Client: The target is a PRC-barrel domain-containing protein from Sphingomonas: MSFRTVMLLAAAATLSPSLGQAQETTSPTPAAVPKKGFALKDRDGKKIGTVDMVSASGVVTFIRDMRIYRVPLATVSTNGRTSTTSLSWAEIRN

The starting nanobody, numbered sequentially along its chain, is: EVQLQASGGGFVQPGGSLRLSCAASGATSSNAAMGWFRQAPGKEREFVSAIEVGSDNIHYYADSVKGRFTISRDNSKNTVYLQMNSLRAEDTATYYCAWLQDDGGVFVPRYWGQGTQVTVSS

The predicted pose of the binder on its target:
Amino acid sequence: MSFRTVMLLAAAATLSPSLGQAQETTSPTPAAVPKKGFALKDRDGKKIGTVDMVSASGVVTFIRDMRIYRVPLATVSTNGRTSTTSLSWAEIRN
Amino acid sequence: EVQLQASGGGFVQPGGSLRLSCAASGATSSNAAMGWFRQAPGKEREFVSAIEVGSDNIHYYADSVKGRFTISRDNSKNTVYLQMNSLRAEDTATYYCAWLQDDGGVFVPRYWGQGTQVTVSS
Repeated sequence: MSFRTVMLLAAAATLSPSLGQAQETTSPTPAAVPKKGFALKDRDGKKIGTVDMVSASGVVTFIRDMRIYRVPLATVSTNGRTSTTSLSWAEIRN
Repeated sequence: EVQLQASGGGFVQPGGSLRLSCAASGATSSNAAMGWFRQAPGKEREFVSAIEVGSDNIHYYADSVKGRFTISRDNSKNTVYLQMNSLRAEDTATYYCAWLQDDGGVFVPRYWGQGTQVTVSS
């Protein structure tokens, strides 16, 4: 007997939820990354600045109070035109 | 301690160009940035542009000057330049060079040069 029955069952499993469940990082939608001009909020929802740049080295910058702030891109999530860092303003400004 | 010497200000017509220079000396480091700030009469001092001193040539611009101003750095001389093109009346200000030191992931202006006046008037 062909192992194709098992492969078809595995194909059904690939139609299965485990591939679907890994969609936390939905397809890399350009709107899901920070861009210049997006509002930037801290973890408490307070707007702390406006995204200035996203560097190739994985840093999101914003400029305020005559300072250049840099937060790791890995801490930043984006929804629409709003980016949110998992850091608080108190942590960032120190 | 870092000392900064700025030059290149002047009077120019709208649409004209000027180039500012800033030379740094003293106890400089590679984990820093050099930048330009400006202050018009009756207004708070504001960020204009900065460039990191390190080897990555990373640079920053305020929205109001992006596309018109270009910051550059001569690595061999610890000198930064601000090429200001398409100048407008609202660019009139005293321009200050600053040394921005890294403090916990934040570039903070620690040392300032003397201001140089830029006046854009027809």

Consultant: All structures and binding changes here come from a computational model, not from measurement.

Client: What does D56P, in the nanobody's CDR2, do?

Consultant: It gives a predicted gain and becomes the baseline. Neither aspartate nor proline makes steady contact with the target, so contacts don't explain this. Proline may restrain the loop in a useful shape.

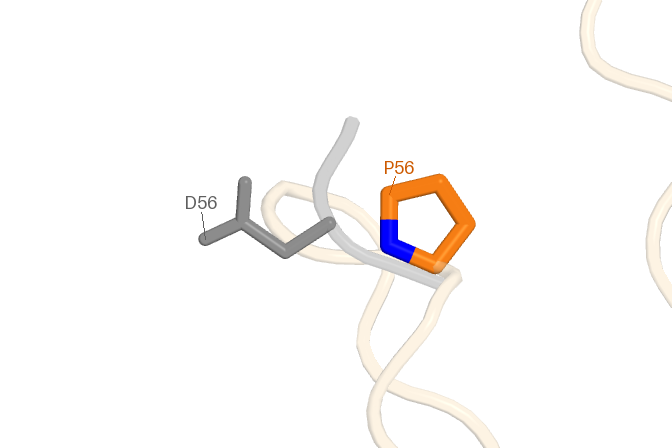
D56P, with the old side chain gray and the new one orange; target residues, blue in close-ups, are too distant to appear. Only one of the repeated predictions is pictured each time, with dashes for its possible hydrogen bonds; the text follows the consensus of the predictions, so the two can differ.

Client: With P56 in place, what about D102N in CDR3?

Consultant: This mutant is predicted to bind far worse. D102 forms a salt bridge with target R70, which neutral asparagine only grazes. The backbone hydrogen bond pairing binder G105 with R70 also goes, as does binder F47's contact with target I68. The charge probably helps anchor the loop in this baseline.

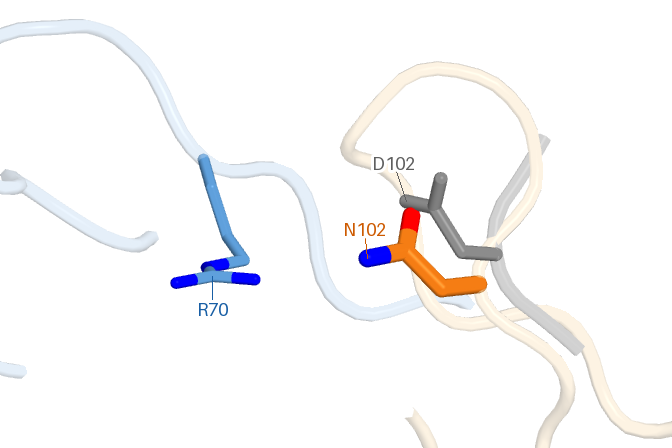
D102N, shown with target R70.

Client: And L100Y, also in CDR3?

Consultant: The modelled interface deteriorates sharply. Tyrosine rests on target I68 as leucine does, but the surroundings shift. Binder W112 replaces binder R45 against target M66, and binder P109 settles against target R67. Binder F47 leaves I68, and binder G105 loses its backbone pairing with target R70. The ring may be too bulky.

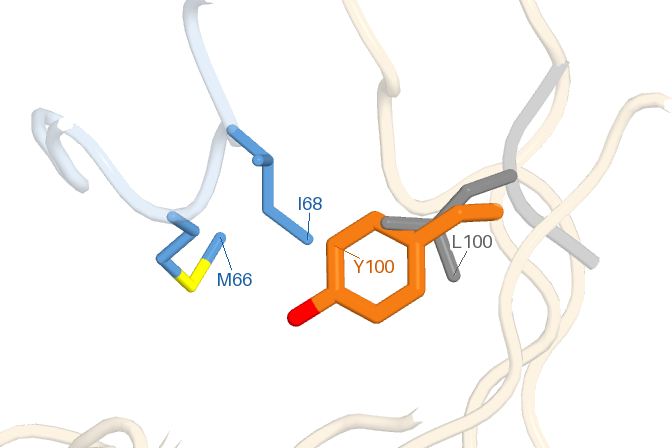
L100Y, shown with target M66 and I68.

Client: How does the smaller L100V fare?

Consultant: It is much less likely to bind, by the model. Leucine lies against target I68, whereas the valine mutant cannot be placed reliably on the target, leaving no contacts to interpret. Valine may lack the reach.

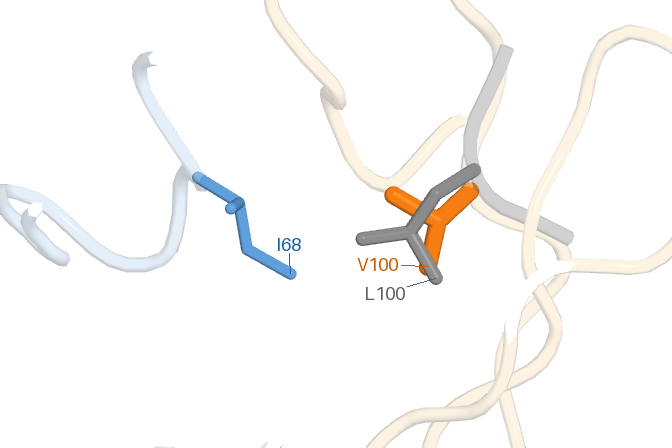
L100V, shown with target I68.

Client: What about L100F?

Consultant: That is a large predicted loss. As with tyrosine, contact with target I68 survives, binder W112 takes over from R45 at target M66, and the binder loses both F47's contact with I68 and G105's backbone pairing. This suggests the ring itself is the trouble, with or without a hydroxyl.

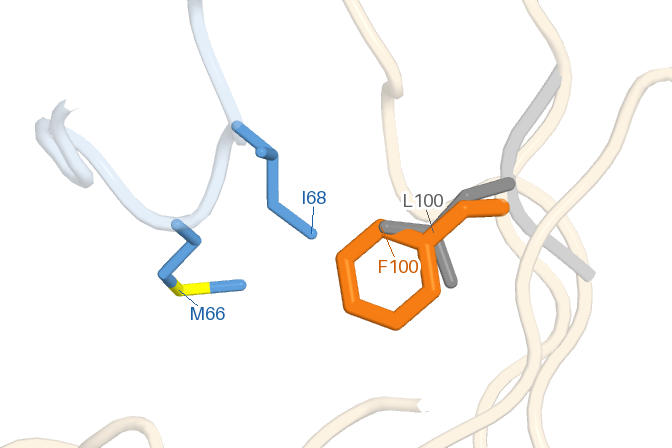
L100F, shown with target M66 and I68.

Client: Further along CDR3, what does F107I do?

Consultant: Predicted binding is greatly reduced. Isoleucine keeps phenylalanine's backbone hydrogen bond to target I68 and its packing against I68 and R70. However, binder F47 and L100 both come away from I68, and binder G105 no longer pairs with R70's backbone. A flat ring here seems to support neighbouring contacts better than a branched chain.

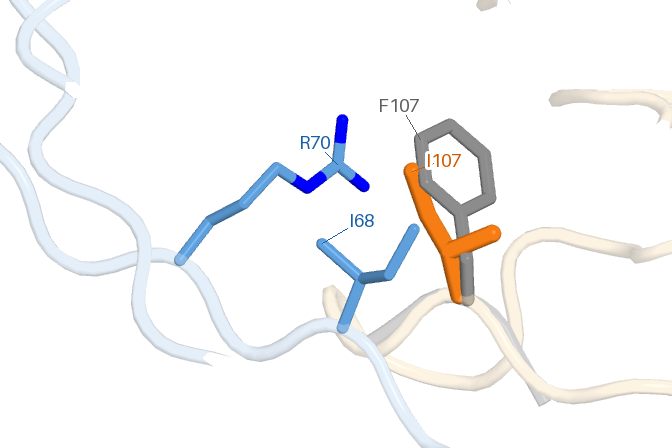
F107I, shown with target I68 and R70.

Client: What happens with D102L?

Consultant: The mutant is predicted to bind much worse. Leucine cannot form the salt bridge and hardly meets target R70, while binder G105 loses its hydrogen bonds to that arginine. A hydrophobic side chain appears to be no substitute for the charge.

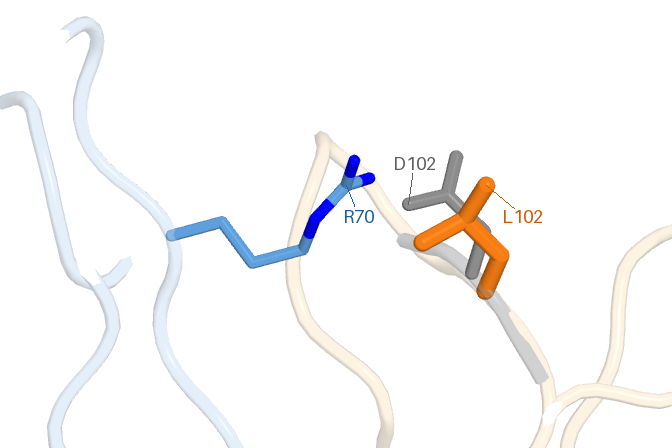
D102L, shown with target R70.

Client: And P109V, late in CDR3?

Consultant: It brings a large predicted loss. Proline only brushes target M66 and R67 in the baseline, yet with valine the model finds no convincing arrangement of the complex. Such light contacts don't explain that, but proline's rigid backbone may help shape the loop.

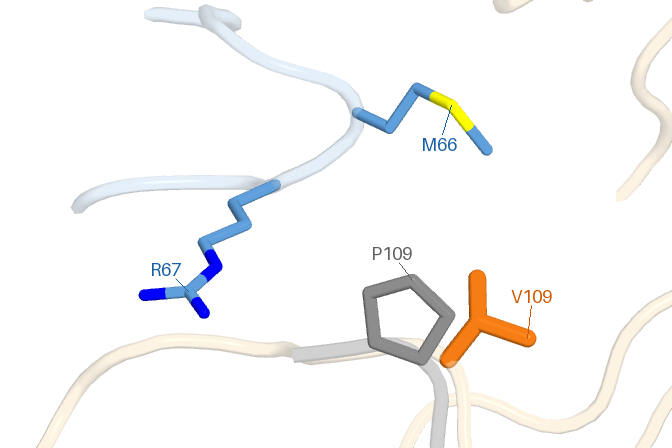
P109V, shown with target M66 and R67.

Client: How about F107Y?

Consultant: The modelled interface improves, and Y107 joins P56 in the baseline. Tyrosine preserves the backbone bond to target I68 and the packing against I68 and R70, and adds a hydrogen bond to R70, presumably through its hydroxyl. That seems to outweigh the framework packing lost between binder Y60 and target I63, and between binder K66 and target K36.

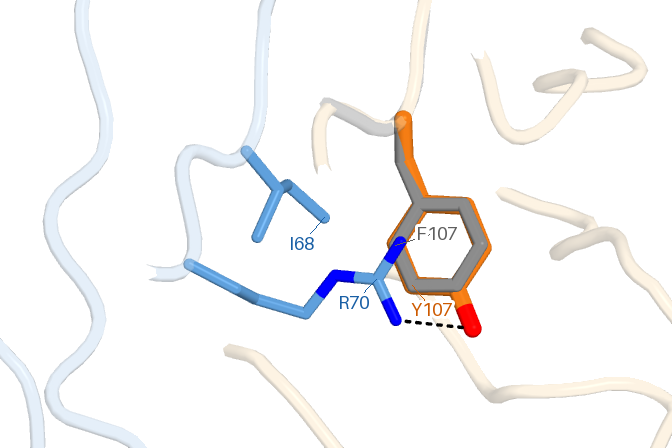
F107Y, shown with target I68 and R70.

Client: On that baseline, what does G105D in CDR3 do?

Consultant: Predicted binding is sharply reduced. Glycine pairs with target R70 backbone to backbone and makes a further hydrogen bond to it. Aspartate keeps only the pairing, although binder K66 regains contact with target K36. A negative charge near arginine apparently isn't enough, and no new salt bridge forms.

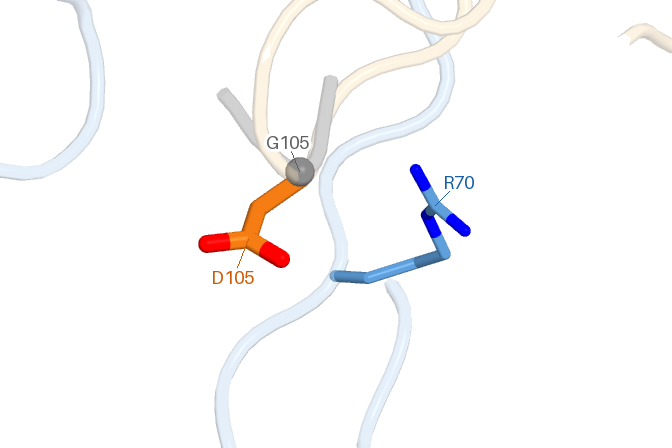
G105D, shown with target R70.

Client: What about P109N?

Consultant: By the model, this mutant is far less likely to bind. Proline sits against target M66 in this baseline, while asparagine yields no dependable placement of the nanobody. As with valine, losing proline's backbone constraint is a plausible cause.

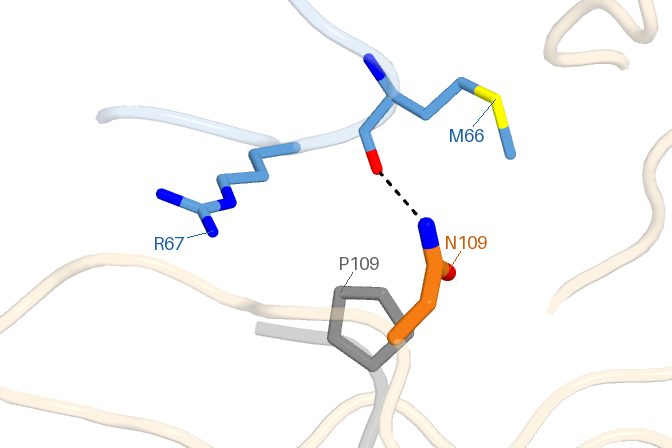
P109N, shown with target M66 and R67.

Client: And the polar replacement L100N?

Consultant: The modelled interface deteriorates badly. Leucine now touches target I68 only lightly, but asparagine lies against target M66 instead, with the nanobody docked differently. Together with the other replacements here, this suggests that leucine's size and hydrophobicity both matter.

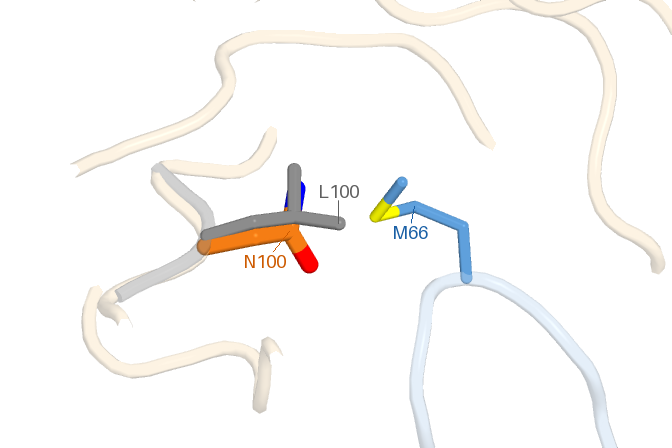
L100N with target M66, the old binder overlaid on the new pose.

Client: How does G105V fare?

Consultant: It is predicted to bind far worse. Valine retains the backbone pairing with target R70 but loses glycine's other hydrogen bond to it, while binder G104 picks one up. Valine may restrict the loop without gaining any packing in return.

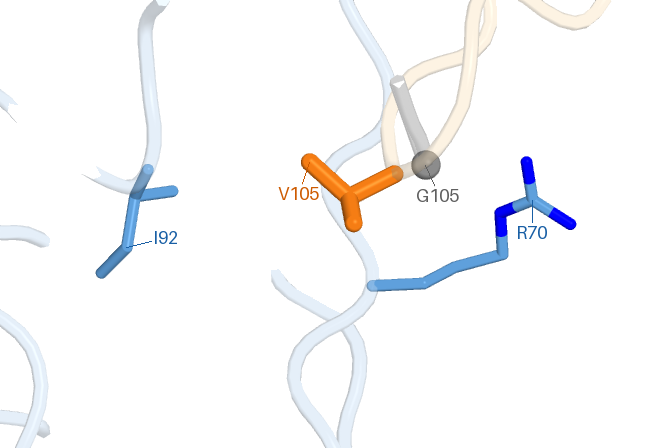
G105V, shown with target R70 and I92.

Client: What does D102H do?

Consultant: The result is a large predicted loss. Histidine trades the salt bridge for a glancing contact with target R70, and binder G105 and Y107 each lose a hydrogen bond to that residue. Aspartate may be holding the arginine where those neighbours can reach it.

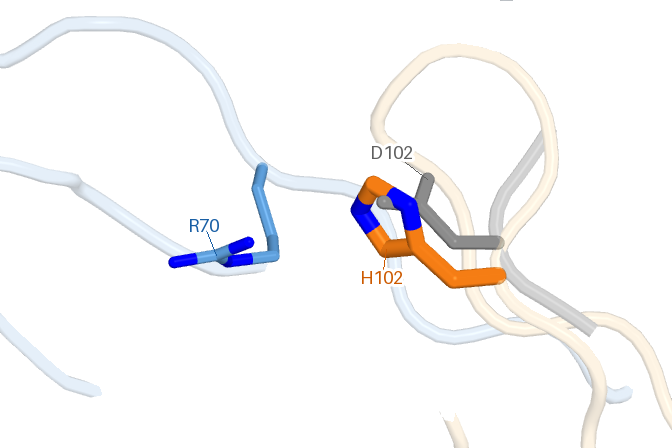
D102H, shown with target R70.

Client: And G105Y?

Consultant: Predicted binding is improved, so the baseline now carries Y105 too. The hydrogen bonds change as they do with valine: the backbone pairing with target R70 stays, and the other bond passes to binder G104. But tyrosine also reaches target P72, L87, E91 and I92. Covering this largely hydrophobic patch, which neither valine nor aspartate does, probably repays the cost of giving up glycine.

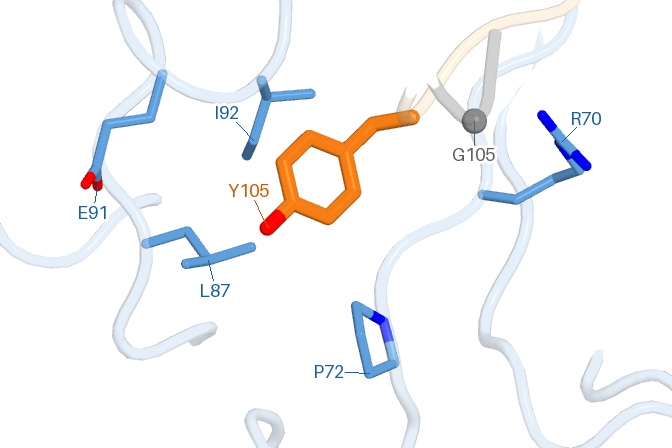
G105Y, shown with target R70, P72, L87, E91 and I92.

Client: Back in CDR2, what about I58N?

Consultant: Predicted binding is essentially unchanged, and the baseline keeps I58. Isoleucine lies against target M53 and S55, and asparagine against M53 alone. The contact with S55 therefore seems to contribute little.

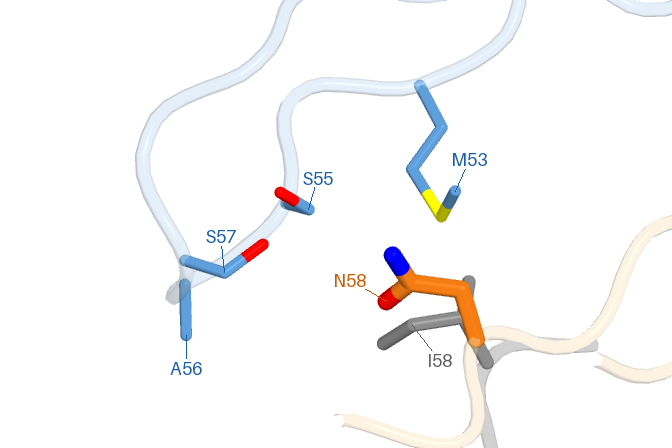
I58N, shown with target M53, S55, A56 and S57.

Client: What does D102N do on the present baseline?

Consultant: It is predicted to bind about equally well, and D102 stays. The salt bridge to target R70 again fades to a faint contact, and binder G104 loses its hydrogen bond to R70. This time, though, the backbone pairing at binder position 105 survives. Y105 and Y107 may secure the loop enough to make the charge dispensable, though their shares can't be separated.

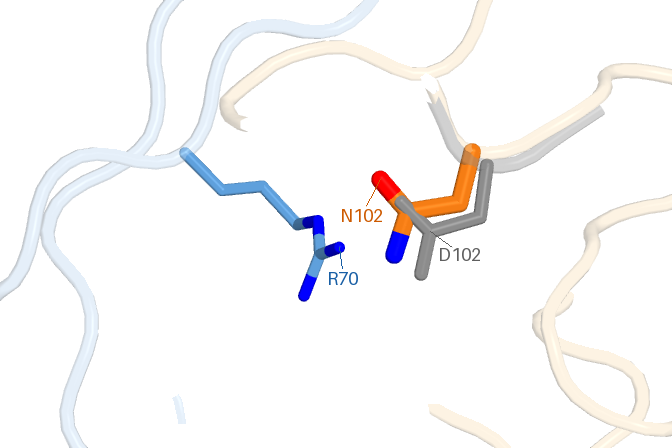
D102N, shown with target R70.

Client: How about P109I?

Consultant: That is a predicted loss. Proline skims target M66 and R67, isoleucine skims only M66, and binder L100 comes off target I68. This again suggests that proline acts through loop shape more than direct contact.

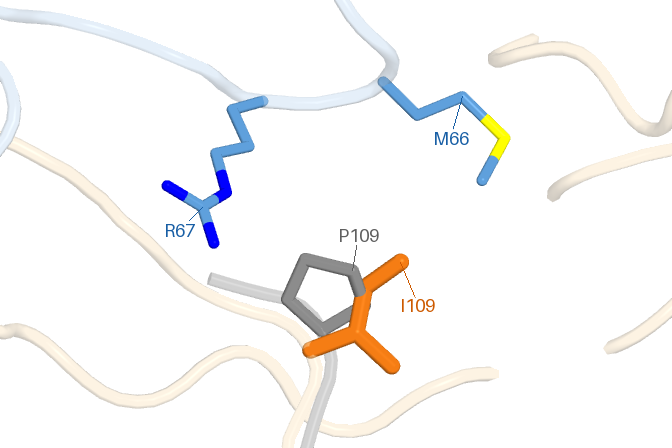
P109I, shown with target M66 and R67.

Client: Which design comes out best overall?

Consultant: The one carrying D56P, G105Y and F107Y. It is predicted to bind far better than the starting nanobody, and its interface is modelled with confidence. Its sequence is: EVQLQASGGGFVQPGGSLRLSCAASGATSSNAAMGWFRQAPGKEREFVSAIEVGSPNIHYYADSVKGRFTISRDNSKNTVYLQMNSLRAEDTATYYCAWLQDDGYVYVPRYWGQGTQVTVSS

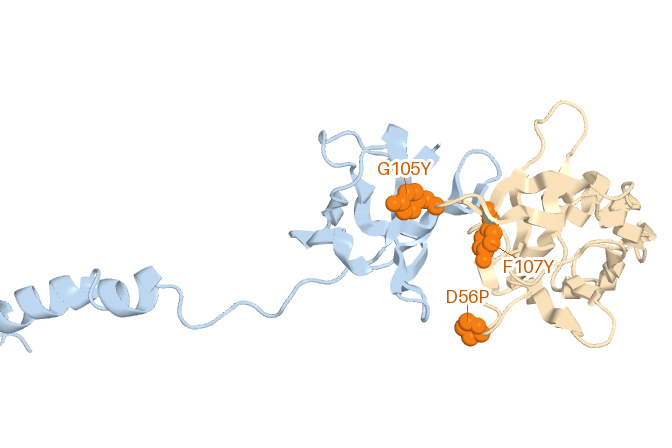
The whole final complex, with the target pale blue, the binder pale orange and the side chains of D56P, G105Y and F107Y as orange spheres.

Client: What does this target want from a binder?

Consultant: The predictions favor a CDR3 running along the target strand from R67 to R70, with backbone hydrogen bonds from binder position 107 to I68 and from 105 to R70. Tyrosine suits both positions. At 107 it offers a ring and a hydrogen bond to R70, and at 105 it reaches target P72, L87, E91 and I92. Aspartate at binder position 102 complements R70's charge, although asparagine is tolerated once both tyrosines are present.

Hydrophobic packing surrounds this strand. Binder L100 and F47 meet target I68, binder V106 and V108 meet target R67, and binder F37 and R45 meet target M66. Binder Y60 and I58 cover target M53, with asparagine acceptable at 58. Proline is favored at binder positions 56 and 109, probably for loop shape.

The model argues against swapping the binder's L100 for an aromatic, shorter or polar residue, and against replacing P109. It also disfavors isoleucine at 107, aspartate or valine at 105, and removing the charge at 102 from a loop that lacks the two tyrosines.